Side-chain changes in a minibinder against a beetle TsetseEP domain protein

A phenylalanine projects from one helix of the target, a TsetseEP domain-containing protein from Tenebrioninae, amid aliphatic side chains and several acidic ones. A helical minibinder of 74 residues was modelled against this surface. All structures and outcomes described here were computed, and none was tested by experiment.

Target sequence: MYLRFLFFVATVLATLAHANPKQAIDPYDLEDQIREQLENLRSTVRGAIFASFNSIDTIVRDVYYFRNDAMSAAEIAIQQEYQAFTTQVTTLKDLAQSAGYNVDICLQINEPLLDQLPQEIIDTLMECLAFANLEVTIIQNDSRYRIDILMNEVNVFDFQLDLCAGDFLCMSPLVEAIELALVNIPQKIGLIVQEAGDLAEDLKVLIKECTDAKVAQFVTEGGIVVSDISDCIDNIMS

Starting binder sequence: GDDERSREMRDPALAILERYVERLIEDGLPEAAREARAHFEAFLAEYPHLADRPEGRRIIDAIERIERYLQGQE

That phenylalanine is Phe131 of the target. All target residues discussed here are numbered above 100, and lower numbers belong to the binder. Each variant was made from the reference, meaning the best design so far, and compared with it. The starting binder was the first reference.

The first variant combined Leu17Ala and Arg23Lys in the binder's first helix. Leu17 had rested on the target's Leu134 and Ile138, with a backbone hydrogen bond to Glu135, while Arg23 formed a salt bridge with Asp142 beside the like-charged Arg146. On this prediction, the pair would make binding much weaker. No reliable complex emerged. Alanine probably left a hydrophobic gap, although the lysine may also have contributed.

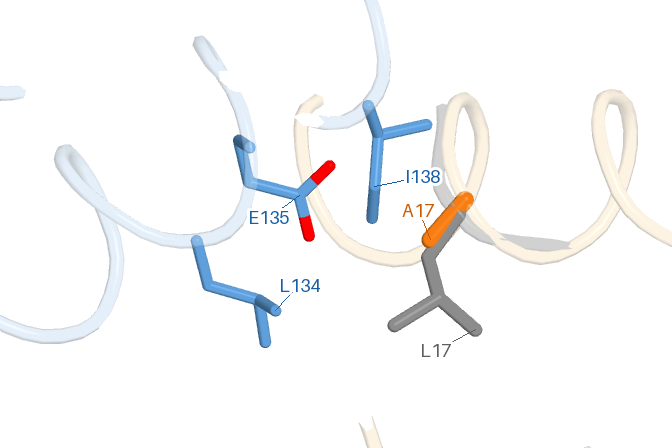
Leu17Ala overlaid on the reference pose near Leu134, Glu135 and Ile138, with the old side chain gray, the new one orange and target residues blue. The close-ups each come from a single predicted structure, whose polar contacts are dashed; the text counts only contacts that most of the models share.

Arg10Gln and Tyr20Phe altered the same helix, where Arg10 lay against the target's Phe131 and Tyr20 against Ile138 and Asp142. Adding them was expected to weaken binding greatly, and the binder's placement became uncertain. Losing the tyrosine hydroxyl beside an acidic residue could have been costly, but the two changes were not separated.

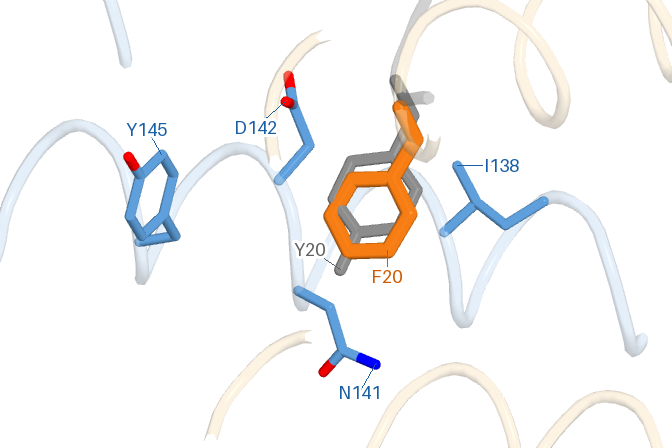
Tyr20Phe beside the target's Ile138, Asn141, Asp142 and Tyr145.

Gly1Ser changed the binder's N-terminal residue, which had no lasting contact with the target. It seemed neutral for predicted binding and was not kept. Serine likewise stayed clear of the interface, and new contacts elsewhere, of Ile16 with Ile138 and Arg23 with Tyr145, brought no evident benefit.

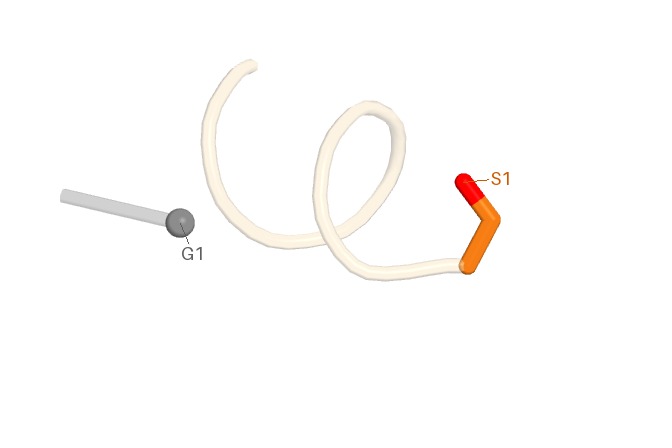
Gly1Ser, with no target residue near enough to be drawn.

Arg53His replaced a binder loop residue that formed a salt bridge with the target's Glu127. Predicted binding after this change was far weaker, with no dependable pose. Histidine is shorter than arginine and mostly uncharged at neutral pH, so it probably could not maintain the ion pair.

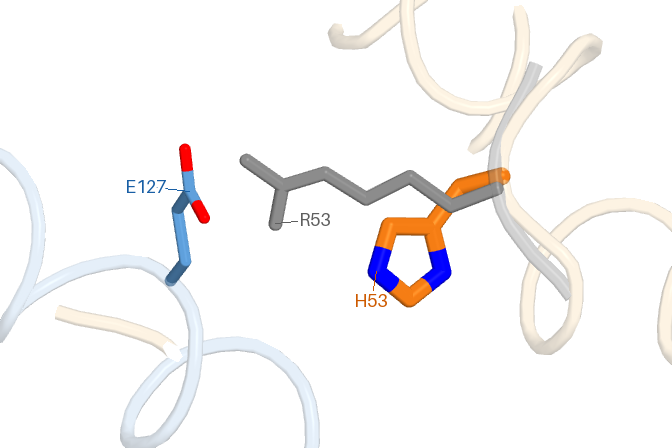
Arg53His overlaid on the reference pose beside the target's Glu127.

Asp27Phe lay late in the first helix, where the aspartate made no persistent target contact. In the model, this change severely weakened binding, and the complex could not be placed with confidence. The contacts did not explain the loss, though an aromatic ring at a polar position might have disturbed the binder itself.

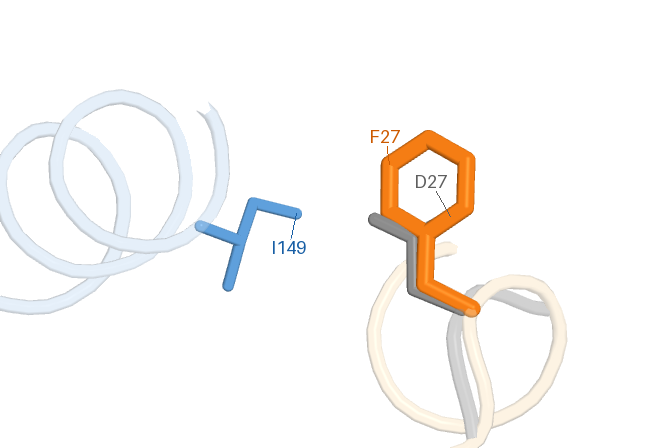
Asp27Phe overlaid on the reference pose near the target's Ile149.

Leu17Met exchanged the leucine on the target's Leu134 and Ile138 for a more flexible side chain. The prediction indicated an essentially neutral change, and the reference stood. Methionine kept Ile138 but lost Leu134 and the backbone bond to Glu135, while Asp27 came against Tyr145. A long nonpolar side chain apparently covered enough of this patch.

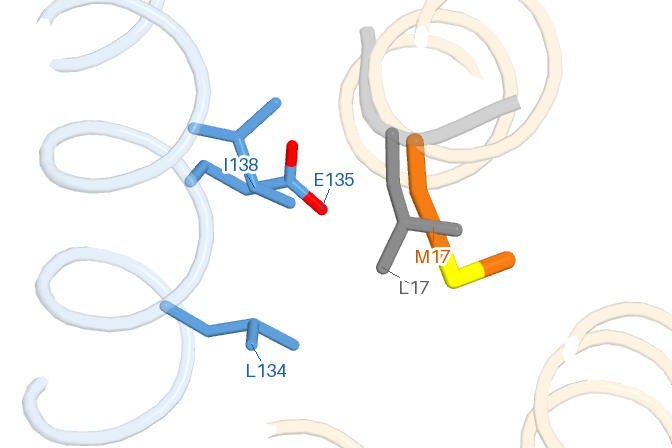
Leu17Met among the target's Leu134, Glu135 and Ile138.

Ile16Trp enlarged a first-helix residue that touched the target's Glu135, Ile139 and Leu199. On this prediction, tryptophan would make binding far weaker. No credible arrangement was found, possibly because the rigid indole was too bulky for the space between those residues.

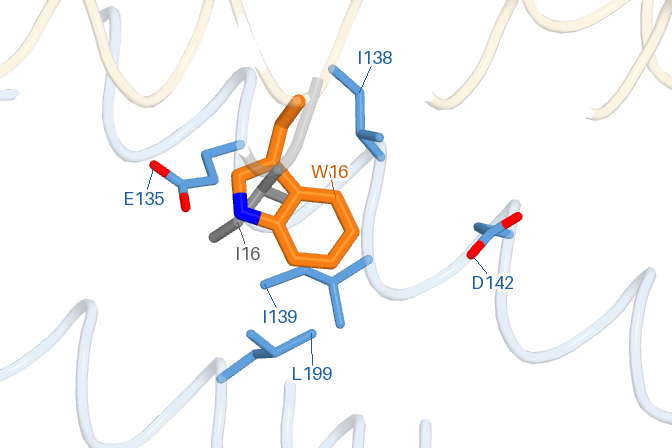
Ile16Trp near the target's Glu135, Ile138, Ile139, Asp142 and Leu199.

Leu17Ile and Arg23Glu altered the leucine on the target's Leu134 and Ile138 and the arginine paired with Asp142. Together they were expected to loosen binding sharply, and the pose was unresolved. Glutamate would face Asp142 with a like charge, and β-branched isoleucine might fit less well than leucine or methionine. Either could have been responsible.

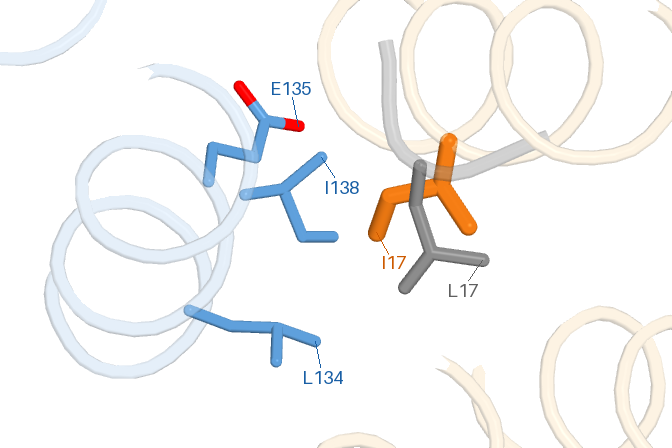
Leu17Ile beside the target's Leu134, Glu135 and Ile138.

Met9Phe was paired with Asp27Glu, both in the first helix. Met9 had lain against the target's Leu206 and Glu209, whereas Asp27 had no regular partner. The pair seemed to hurt predicted binding, plainly though less severely than the preceding losses. The model gave no trustworthy pose. A rigid ring may have fitted poorly near Leu206, but its effect was not isolated.

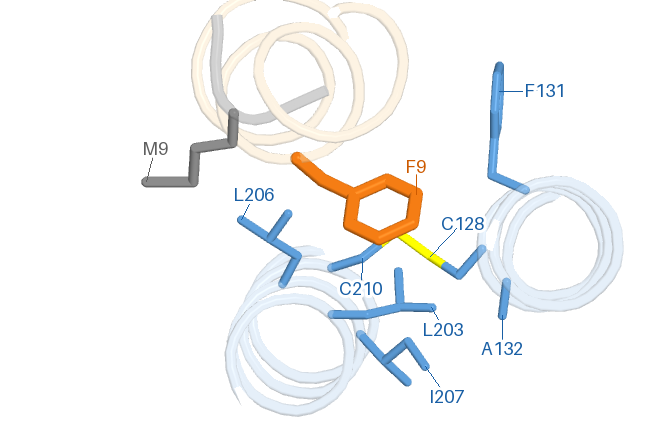
Met9Phe among target residues including Cys128, Phe131, Ala132, Leu206 and Cys210.

His49Asp affected the third helix, where histidine touched and hydrogen-bonded to the target's Glu127. Computed binding after the change was much weaker, and no well-defined complex remained. Aspartate probably replaced a hydrogen bond with repulsion between two carboxylates.

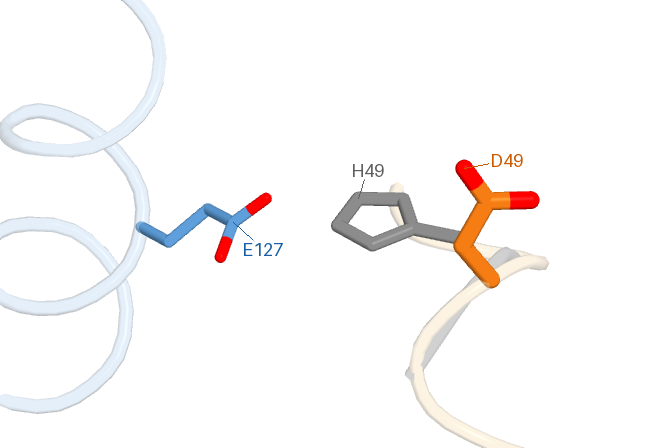
His49Asp overlaid on the reference pose beside the target's Glu127.

Phe43Ile changed a second-helix residue whose ring covered the target's Ala130, Phe131 and Leu134. This substitution markedly weakened modelled binding and left the binder without a settled position. Although hydrophobic, isoleucine presumably lacked the reach and flat face needed to span that patch.

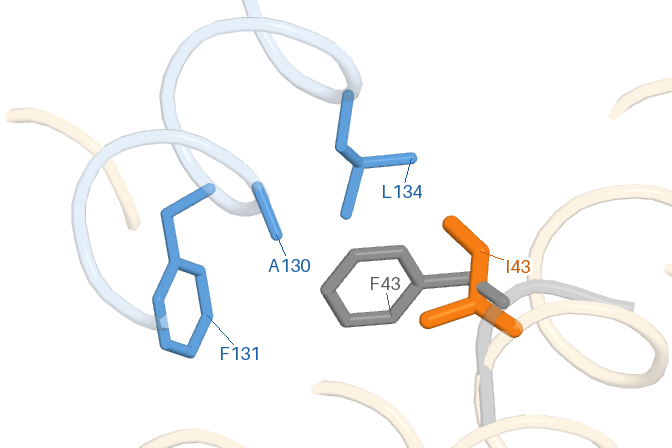
Phe43Ile overlaid on the reference pose at the target's Ala130, Phe131 and Leu134.

Met9Leu and Ile16Lys came together in the first helix. Met9 had contacted the target's Leu206 and Glu209, and Ile16 had contacted Glu135, Ile139 and Leu199. The prediction pointed to a far better binder, which became the reference. Leu9 settled among Cys128, Ala132, Leu206 and Cys210, while Lys16 kept the isoleucine's partners and added a salt bridge to Glu135. Elsewhere, Ala13 reached Phe131 and Arg23 reached Tyr145, although Glu8 approached the like-charged Glu209 and Leu17 lost its backbone bond. Better filling of a nonpolar pocket and the new ion pair were both plausible causes, and neither was tested alone.

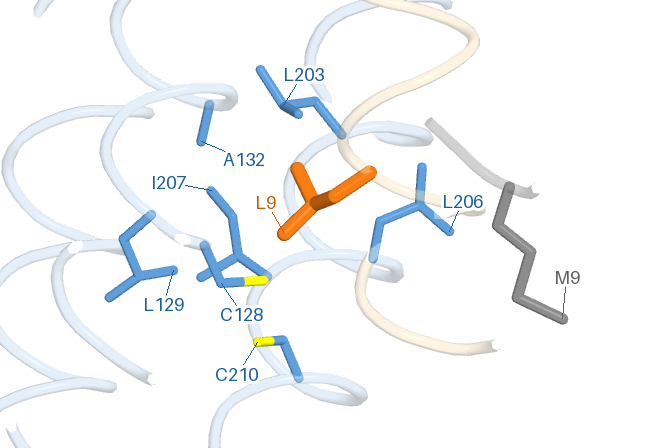
Met9Leu among target residues including Cys128, Ala132, Leu206, Ile207 and Cys210.

His39Glu altered a second-helix residue that touched the target's Thr137 in the new reference. On this prediction, it would leave binding about the same, and it was not retained. Glutamate only grazed Thr137 and Asn141, suggesting that the histidine's contact contributed little.

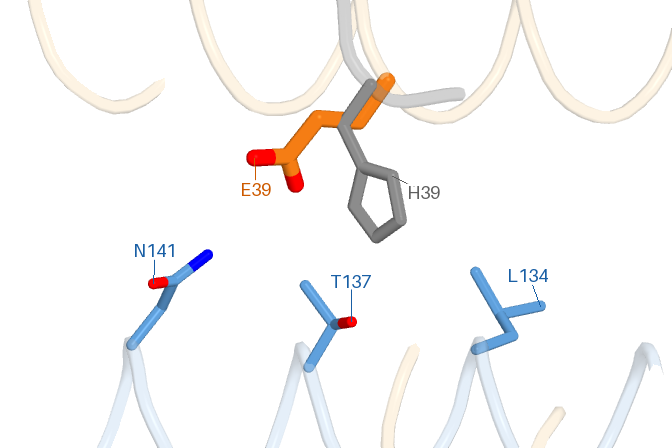
His39Glu near the target's Leu134, Thr137 and Asn141.

Arg10Gln was next combined with Tyr47Phe. Arg10 rested on the target's Phe131, and Tyr47, in a loop, on Ala130. Adding the pair was expected to make little difference to binding, and the reference was unchanged. Gln10 still met Phe131, while Phe47 kept Ala130 and reached Glu127. This tolerance cast suspicion on Tyr20Phe in the earlier pairing with Arg10Gln, although the reference had since changed.

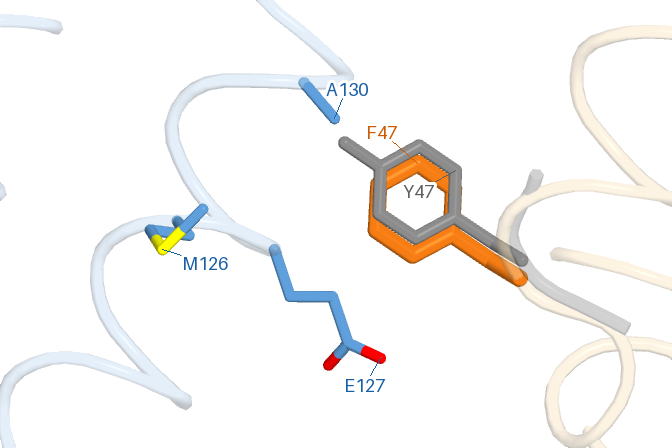
Tyr47Phe beside the target's Met126, Glu127 and Ala130.

Ala13Tyr replaced a small first-helix residue lying against the target's Phe131 and Glu135. It seemed to damage predicted binding badly, and no convincing pose was obtained. The helix probably approached the target too closely here to admit an aromatic ring.

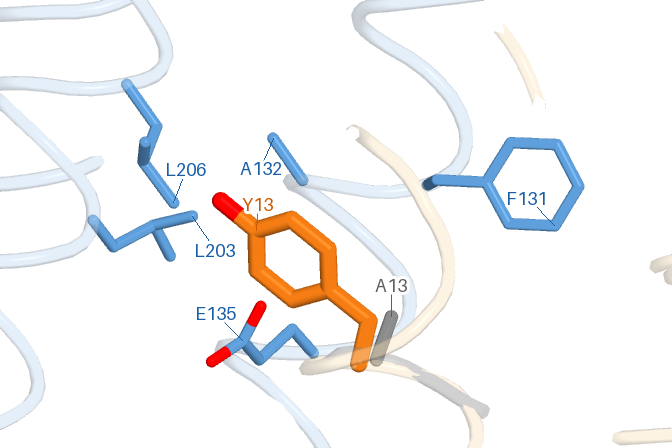
Ala13Tyr overlaid on the reference pose near the target's Phe131, Ala132, Glu135 and Leu206.

Phe43Trp enlarged the ring over the target's Ala130, Phe131 and Leu134. Modelled binding after this change was much weaker. Tryptophan nevertheless kept all three partners and hydrogen-bonded to the backbone of Ala130, while Tyr47 gained a hydrogen bond to Asn133. These contacts did not account for the loss. Together with the isoleucine result, it suggested a requirement for phenylalanine's particular size and shape.

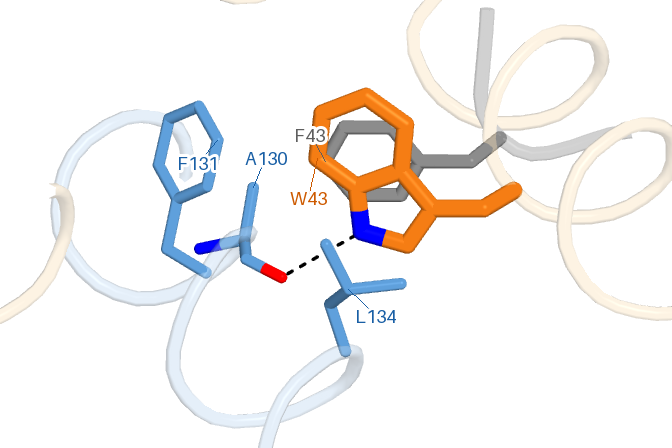
Phe43Trp against the target's Ala130, Phe131 and Leu134.

Pro12His changed a first-helix proline that only brushed the target's Glu135. In the model it clearly strengthened binding, and the variant became the reference. His12 hydrogen-bonded to Glu135 and lay against both that residue and Leu206. Nearby, Arg5 gained a salt bridge to Glu209, Ser6 a hydrogen bond to Lys214, and Glu8 a contact with Leu206. Leu9 lost Cys210, Ala13 its packing against Glu135, and Lys16 its contact with Leu199. The new hydrogen bond probably helped, and removing proline may also have let the helix sit more favorably.

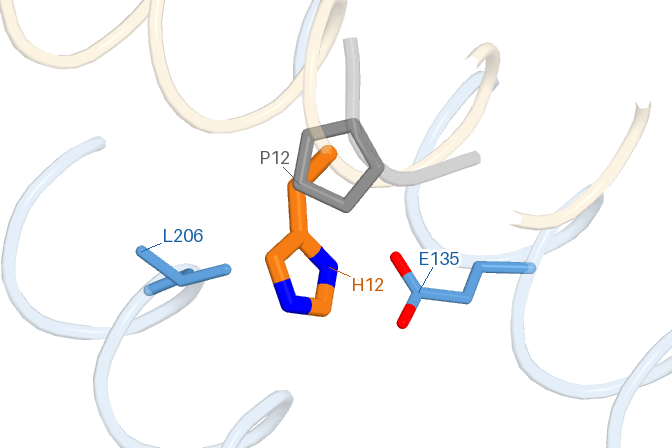
Pro12His beside the target's Glu135 and Leu206.

Ser6Ala and Phe43Leu altered the first-helix serine bonded to the target's Lys214 and the ring covering Ala130, Phe131 and Leu134. The prediction indicated a far worse binder. Ala6 only skimmed Cys128, Cys210 and Lys214, and Leu43 retained Leu134 alone. The Arg5 salt bridge disappeared, as did Leu9's contacts with Phe131 and Ile207, and new contacts of Asp2 with Gln217 and Leu29 with Tyr145 did not compensate. Reduced coverage at position 43 agreed with the isoleucine result, but the lost serine hydroxyl could also have mattered.

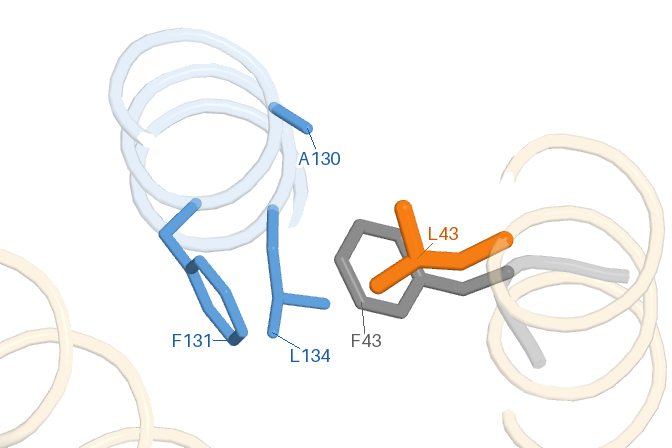
Phe43Leu at the target's Ala130, Phe131 and Leu134.

The best design was therefore the one carrying Met9Leu, Pro12His and Ile16Lys. It had a confidently modelled interface and was predicted to bind far better than the starting binder.

Final binder sequence: GDDERSRELRDHALAKLERYVERLIEDGLPEAAREARAHFEAFLAEYPHLADRPEGRRIIDAIERIERYLQGQE

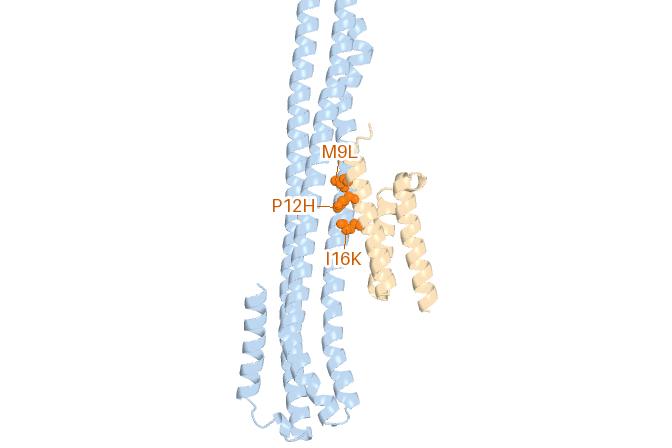
The final complex, with the target pale blue, the binder pale orange and side chains that differ from the start as orange spheres.

Overall, the predictions favored closely fitted hydrophobic side chains along the target's Phe131, Leu134 and Ile138. On the binder, this meant phenylalanine at position 43, a small residue at 13, and leucine or methionine at 17, with leucine at 9 reaching toward Leu206. Around this core they favored hydrogen-bond donors and positive charges facing the target's acids: His49 and Arg53 at Glu127, and His12 at Glu135. Lysine at 16, also against Glu135, was supported only jointly with Leu9, and its salt bridge did not persist in the final model. Keeping Tyr20 and Arg23 near Asp142, and Ser6 at Lys214, likewise rested on paired changes.

Positions 1, 10, 39 and 47 tolerated the substitutions tried in at least one variant. The predictions disfavored bulky aromatic residues at 13, 16 and 27, an acid at 49, histidine in place of Arg53, and either enlarging or shrinking Phe43.